Student: The target is a four-helix bundle protein from Bacteroidota, with this sequence: MYTYNFEKLEIWQLSKNLTVMIYNTTKDFPDSEKFGITNQLRRAAVSIPTNIAEGVNKTSEKERSRYLQIAYGSSMEVISLLLISNELNYIYSEDLEKCRIIINEISNKINAYNRKLNTHSKS

The starting binder is a nanobody: QVQLVESGGGLVRTGGSLRLSCAASGSTFSIDKFKWYRQAPGLQREWIATIYSSGKVRYASSVEGRFTGSRENEETVYLYLNNLEPEDTAVYYCEVFIYGRFKPYWGQGTQVTVSS

Predicted complex (target, then binder):
């Protein structure tokens, strides 16, 4: 069975795991949020791995960096919405902290990847 | 392979009590939380409670005050169903999320039937 190159990337694996975790966590949010914060969280979470997968298949370093920055922005959207969800008592700090750890790891790895791309582009 | 087994269901009269249990086995990773759901015929699956590794429990408003969750150890939780009513008749499921695998696991369910 063929395995795409993005499947081998740690940042993609982490972002996939985060997305699944967000779906599991938001499954218990009030039905009134189905088209509110639940929808927004899920959309932002899915955006992370999809932009990583699309970006790493680009031949241009500039385009790869652009897609990775979109993924980075979406990861910040996820943590922002989780913080709001905690204030609304939709999740406890235990769930928030587990997500925060993964998001921090994703953002650090995206920044490291972009530093390598930028150093090559200066030459 | 991770396996979940619910037990403790049965037939009980209105006002009666039952203790449900959920036991997980075969995990090489820590189990963060157990969730209890129920599904009555023709209805969507309804979240009942979440039991965290800390022992803290979050309840759905429909059962708060009547149902009590507890955690015996990392692999076993209970749900005490008190003051049961016919509307509590459903198949009760547990779910775990395994962070090392980042995927939910479900049991087959245990039937609870409350008669008048």
């Amino acid at each position: 069975m063929y395995t795409y190159n993005f499947e081998k990337l740690e940042i993609w694996q982490l972002s996939k795991n985060l997305t699944v975790m967000i779906y599991n966590t938001t499954k218990d949010f009030p039905d009134s949020e189905k088209f509110g914060i639940t929808n927004q969280l899920r959309r932002a979470a899915v955006s992370i791995p999809t932009n990583i997968a699309e970006g790493v298949n680009k031949t241009s370093e500039k385009e790869r960096s652009r897609y990775l920055q979109i993924a980075y922005g979406s990861s910040m959207e996820v943590i922002s919405l989780l913080l709001i969800s905690n204030e609304l008592n939709y999740i406890y700090s235990e769930d928030l902290e587990k997500c925060r750890i993964i998001i921090n790891e994703i953002s650090n790895k995206i920044n490291a990847y972009n530093r390598k791309l930028n150093t090559h582009s200066k030459s | 392979q991770v396996q979940l087994v619910e037990s403790g269901g049965g037939l009980v009269r209105t006002g009666g009590s039952l203790r449900l249990s959920c036991a997980a086995s075969g995990s090489t990773f820590s189990i963060d939380k157990f969730k209890w759901y129920r599904q009555a015929p023709g209805l969507q699956r309804e979240w009942i409670a979440t039991i965290y590794s800390s022992g803290k429990v979050r309840y759905a408003s429909s059962v708060e005050g009547r149902f009590t969750g507890s955690r015996e150890n990392e692999e076993t939780v209970y749900l005490y169903l008190n003051n049961l009513e016919p509307e509590d008749t459903a198949v009760y499921y547990c779910e775990v999320f395994i962070y090392g695998r980042f995927k939910p696991y479900w049991g087959q369910g245990t039937q609870v039937t409350v008669s008048s």

Where is its site?

Tutor: On the target's helical stretches from Asn17 to Asp28 and Ser93 to Lys98, plus the loop from Asn89 to Tyr92. Numbering is sequential along each chain, with no antibody scheme. All structures and binding changes here are computed, not measured.

Student: What do R58K and F102V do to the interaction?

Tutor: They are predicted to loosen it greatly. Arg58 in CDR2 rests against target Tyr92, and Phe102 in CDR3 against target Asn17 and Ile102. The candidate cannot be placed reliably, so its new contacts are unknown.

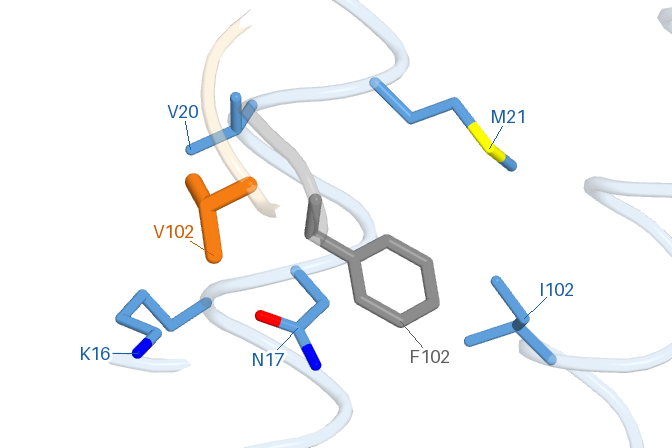
F102V overlaid on the earlier pose near target Asn17 and Ile102, with the old side chain gray, the new orange and target residues blue. Throughout, dashed lines are the polar contacts of just the one model drawn; the text goes by what most predictions agree on, which may be fewer bonds.

Student: Is Y52H with R58L predicted to bind more weakly than the start, or more strongly?

Tutor: Much more weakly, most likely. Binder Tyr52 lies against target Tyr92, Glu94 and Asp95, hydrogen-bonding to the last. Histidine may fall short, but no dependable structure emerges, and Arg58 changes too.

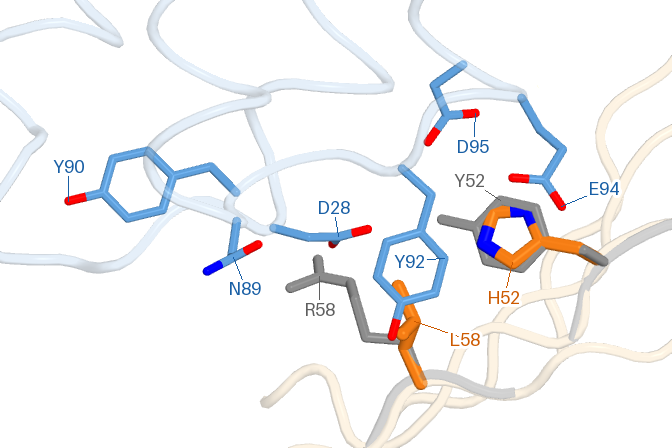
Y52H and R58L overlaid on the earlier pose near target Tyr92, Glu94 and Asp95.

Student: Suppose I claim that Y52V with V57M makes a better predicted binder. Do you agree?

Tutor: I disagree; predicted binding is far worse, with no clear placement. Valine lacks Tyr52's ring and hydroxyl, while binder Val57 only grazes target Tyr92. That suggests, without proving, that Y52V matters more.

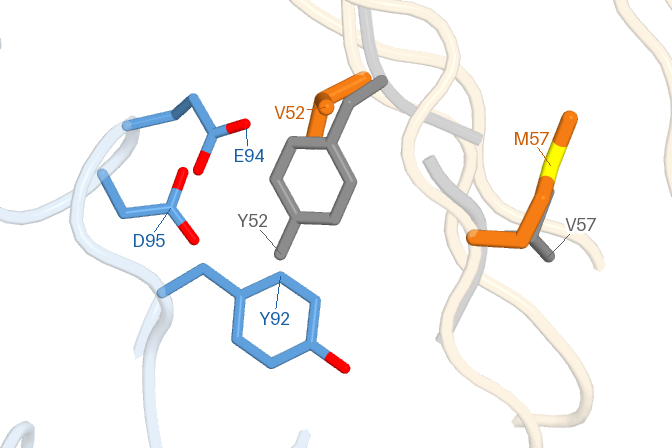
Y52V and V57M overlaid on the earlier pose near target Tyr92, Glu94 and Asp95.

Student: Is K56R with R58K modelled as affinity-enhancing, affinity-reducing or neutral?

Tutor: Affinity-enhancing, by prediction, and it becomes the working design. Arg56 keeps the contact with target Tyr92 and adds a salt bridge to Glu94. Lys58 also keeps Tyr92, meets target Asp28 and hydrogen-bonds to Tyr90's backbone. Binder Lys33 gains a hydrogen bond to target Asn24. The swap may position the same charges better for this acidic surface.

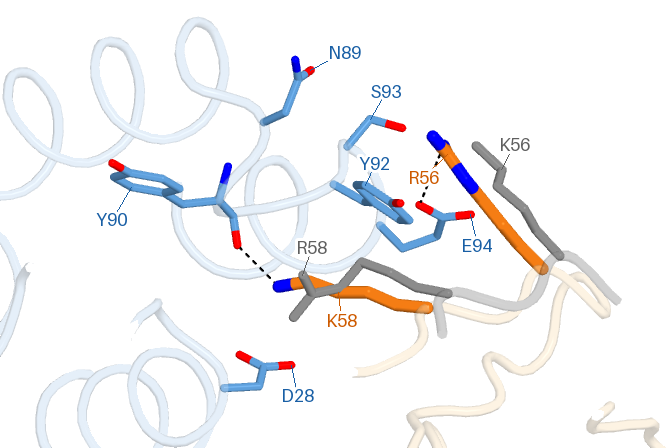
K56R and R58K beside target Asp28, Tyr90, Tyr92 and Glu94.

Student: Is it correct that R56Y with Y99F outperforms that design?

Tutor: No, it is predicted to underperform badly, and its position is uncertain. Tyrosine cannot keep Arg56's salt bridge. Binder Tyr99, which touches target Met21, Lys98 and Ile102, loses its hydroxyl. Either loss could matter.

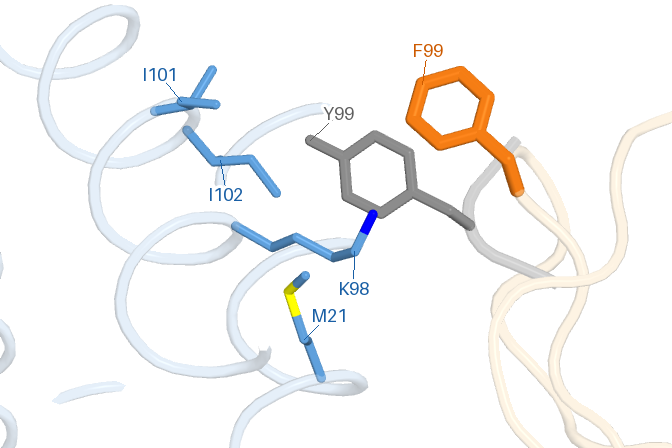
Y99F overlaid on the earlier pose near target Met21, Lys98 and Ile102.

Student: What does F102V alone do to the interaction?

Tutor: It sharply loosens the modelled interaction, leaving no trustworthy arrangement. In the working design, Phe102 covers target Asn17, Met21 and Ile102. The smaller valine may not fill that space from the loop as it stands.

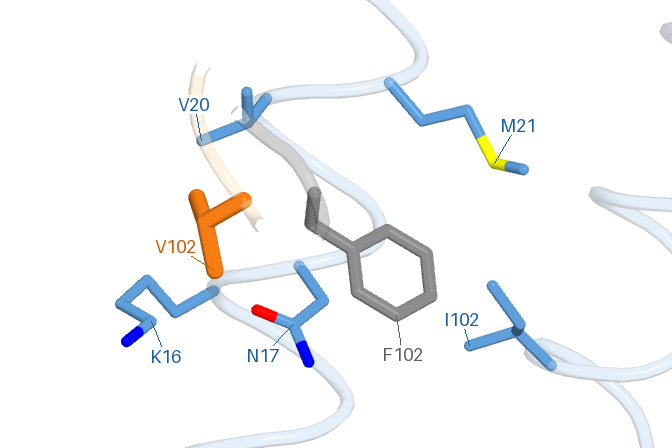
F102V overlaid on the earlier pose near target Asn17, Met21 and Ile102.

Student: Would K33S with Y52V be weaker or stronger in the prediction?

Tutor: Far weaker is the expectation, with no settled pose. Binder Lys33 hydrogen-bonds to target Asn24 and pairs with Asp95, which Tyr52 also engages. Shortening both plausibly deprives Asp95 of its partners.

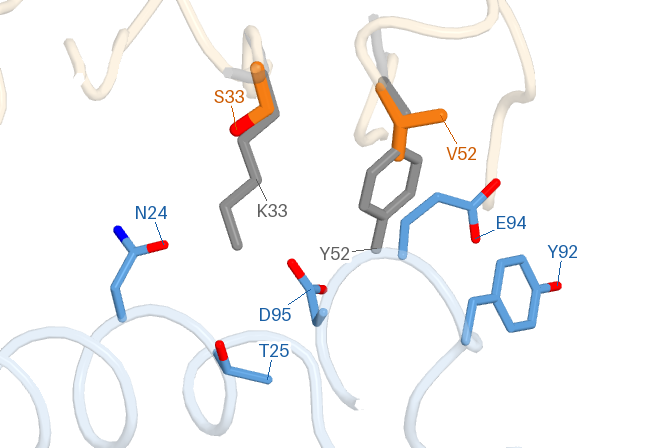
K33S and Y52V overlaid on the earlier pose near target Asn24, Tyr92 and Asp95.

Student: D32G with Y52F is predicted to bind better: agree or disagree?

Tutor: Disagree; it is computed to bind much worse, and its contacts are unresolved. Glycine removes Asp32's salt bridge to target Lys98, though also its like-charge encounter with Asp95. Phenylalanine keeps Tyr52's ring but cannot make its hydrogen bond.

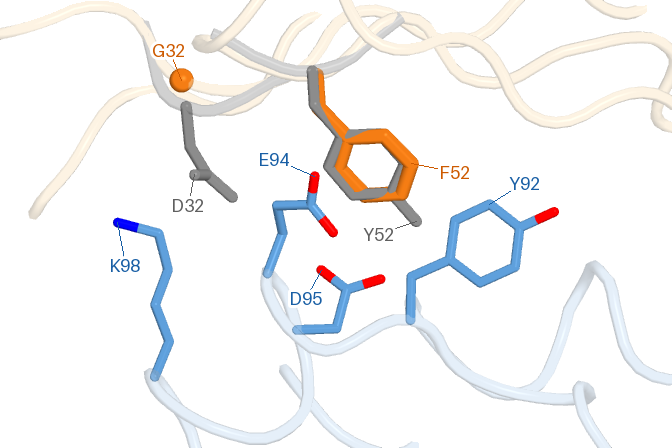
D32G and Y52F overlaid on the earlier pose near target Glu94, Asp95 and Lys98.

Student: How would you classify D32E with F102L?

Tutor: As strongly affinity-reducing in the prediction. Glutamate keeps the charge that pairs with target Lys98, and leucine stays hydrophobic for the Met21 patch. Length or shape may matter, but there is no reliable complex to check.

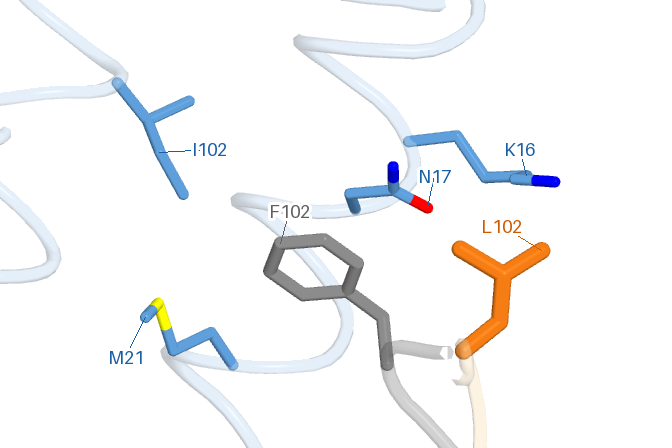
F102L overlaid on the earlier pose near target Asn17, Met21 and Ile102.

Student: Does D32Q with E95S outperform the working design?

Tutor: No, its predicted binding falls far short, without a credible placement. Binder Asp32 pairs with target Lys98, while binder Glu95 pairs with target Lys27 and hydrogen-bonds to Asn24. Neutral replacements forfeit both salt bridges, a likely cost.

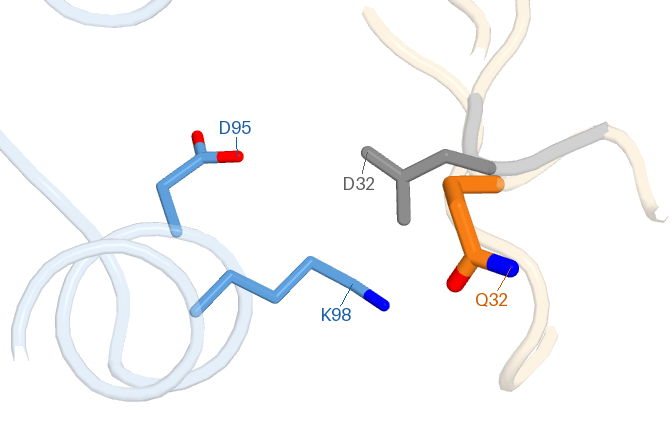
D32Q overlaid on the earlier pose near target Asp95 and Lys98.

Student: What does G100A do to the interaction?

Tutor: It tightens the predicted interaction and is carried forward. Neither glycine nor alanine at this CDR3 position steadily touches the target, so the methyl may act by restraining the loop. Elsewhere, binder Tyr37 meets target Lys27, and binder Trp47 and Tyr99 gain hydrogen bonds to target Asp28 and Asp95, respectively. Tyr99 leaves target Ile102, and binder Asp32 no longer crowds Asp95's like charge.

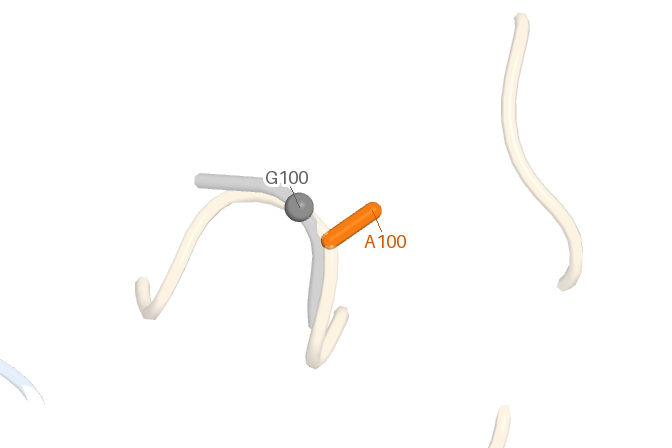
G100A, with no target residue close enough to draw.

Student: Would T50K with R56L be expected to bind more weakly or more strongly?

Tutor: Much more weakly, the prediction says. Lys50 turns binder Thr50's hydrogen bond with target Asp28 into a salt bridge, but Leu56 loses the bridge to target Glu94, keeping only Tyr92. Binder Lys33 and Trp47 lose their hydrogen bonds to target Asn24 and Asp28, and binder Asp32 nears the like-charged Glu94. The new pairing apparently cannot offset the disruption.

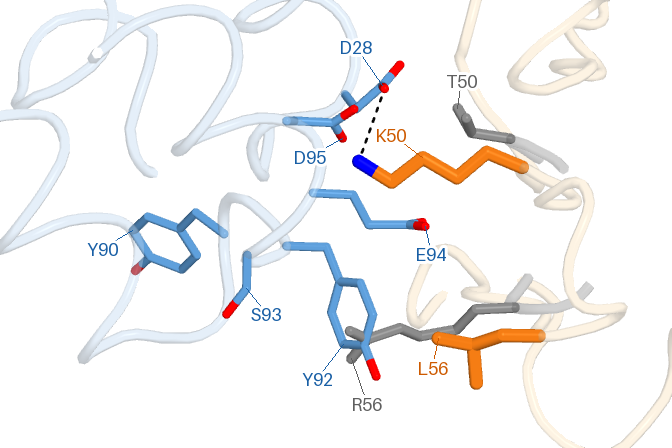
T50K and R56L beside target Asp28, Tyr92 and Glu94.

Student: Would you agree that R56E with F102W is predicted to be a better binder?

Tutor: I disagree; it is expected to be far worse and has no convincing pose. Glutamate puts negative charge where Arg56 pairs with target Glu94, and tryptophan may crowd the target's Met21 patch. Their effects cannot be separated.

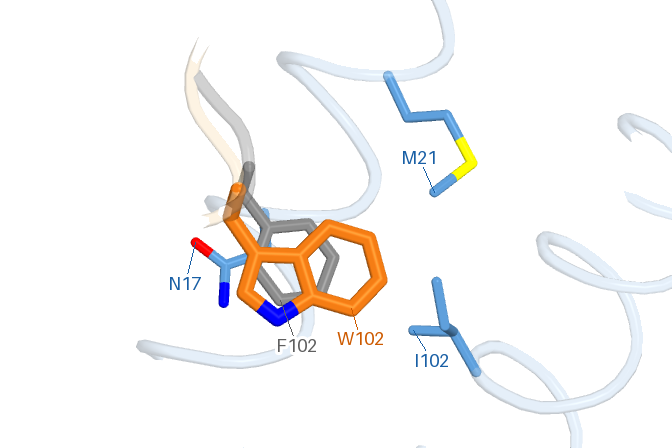
F102W beside target Asn17, Met21 and Ile102.

Student: Is R101I with F102V enhancing, reducing or neutral?

Tutor: It enhances predicted affinity, and both substitutions stay. Binder position 101 has no lasting target contact before or after. Val102 keeps target Asn17 and Met21 and trades Ile102 for Val20, while binder Lys58 gains a salt bridge to target Asp28. Since F102V alone fares badly in the earlier design, valine's fit seems to depend on its neighbors: Ile101, Ala100 or both.

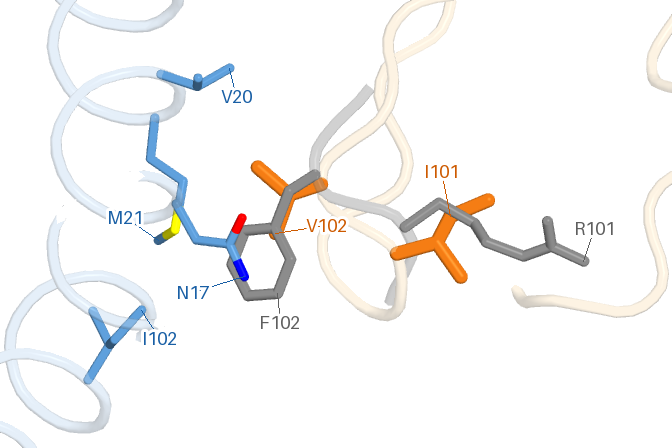
R101I and F102V with target Asn17, Val20, Met21 and Ile102.

Student: Is it correct that S53A with P104G outperforms the working design?

Tutor: Yes, it is predicted to, and it takes over. Neither position, in CDR2 and CDR3 respectively, holds a target contact with either side chain. Contacts do not explain this gain.

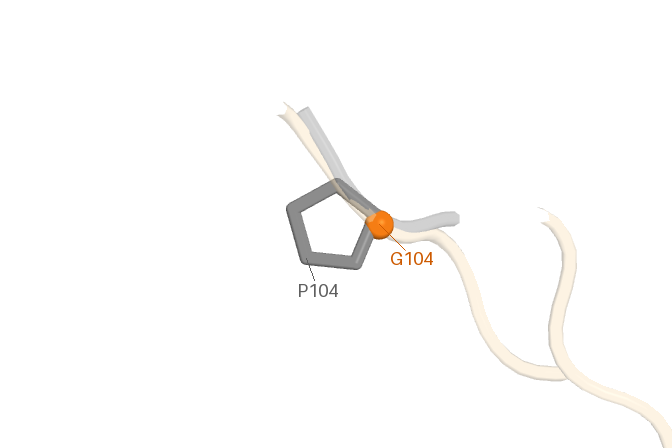
P104G, with no target residue close enough to draw.

Student: What do K58R and I98V do to the interaction?

Tutor: They loosen it greatly, as modelled. Arg58 still touches target Asp28 and Tyr92, keeps the bond to Tyr90's backbone and now leans on that residue, but the Asp28 salt bridge is gone. Binder Tyr37 and Trp47 leave target Lys27, and binder Lys33 sits less snugly against target Asp95. Binder position 98 has no steady contact either way, though it could contribute indirectly.

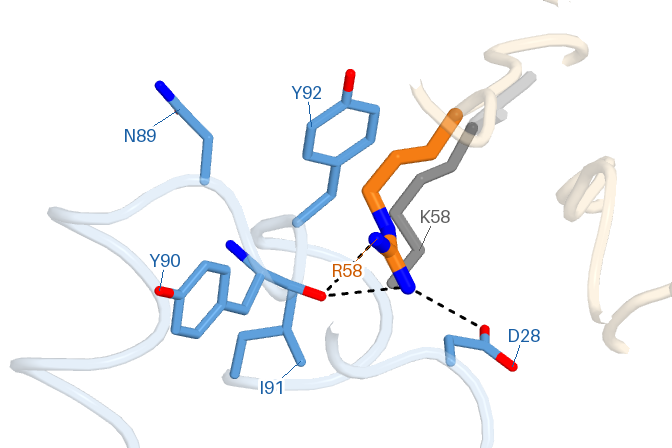
K58R beside target Asp28, Tyr90 and Tyr92.

Student: Which candidate is best overall?

Tutor: The one carrying S53A, K56R, R58K, G100A, R101I, F102V and P104G, predicted to bind far better than the start: QVQLVESGGGLVRTGGSLRLSCAASGSTFSIDKFKWYRQAPGLQREWIATIYASGRVKYASSVEGRFTGSRENEETVYLYLNNLEPEDTAVYYCEVFIYAIVKGYWGQGTQVTVSS

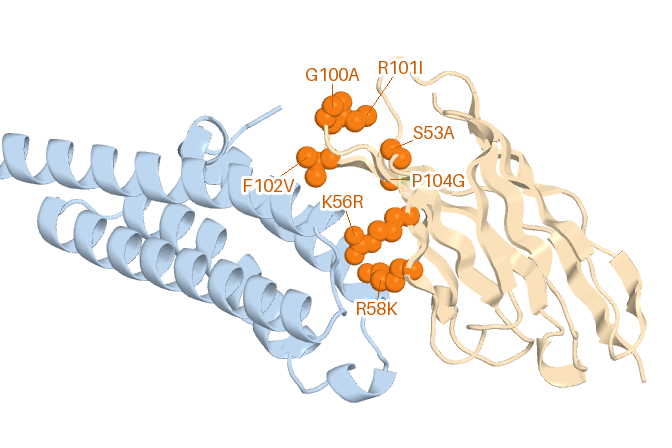
The final complex, with the target pale blue, the binder pale orange and side chains that differ from the start as orange spheres.

Student: So what does this target want from a binder?

Tutor: The predictions favor well-placed positive charges and hydrogen-bond donors around its acidic residues. Target Asp28 takes binder Lys35, Lys58, Trp47 and Thr50. Target Asp95 takes binder Lys33, Tyr52 and Tyr99, while binder Ser54 bonds to target Glu94 and Arg56 lies across Glu94 and Tyr92. Binder Asp32 answers target Lys98, and binder Glu95 bonds to target Asn24. The target's Val20 and Met21 suit hydrophobic partners: Phe97 and Val102, the latter favored here only alongside Ala100 and Ile101.

They disfavor every candidate that replaces binder Asp32 or Tyr52, removes the positive charge at 56, or restores arginine at 58. Each of those changes comes paired with another, so treat them as cautions rather than isolated causes.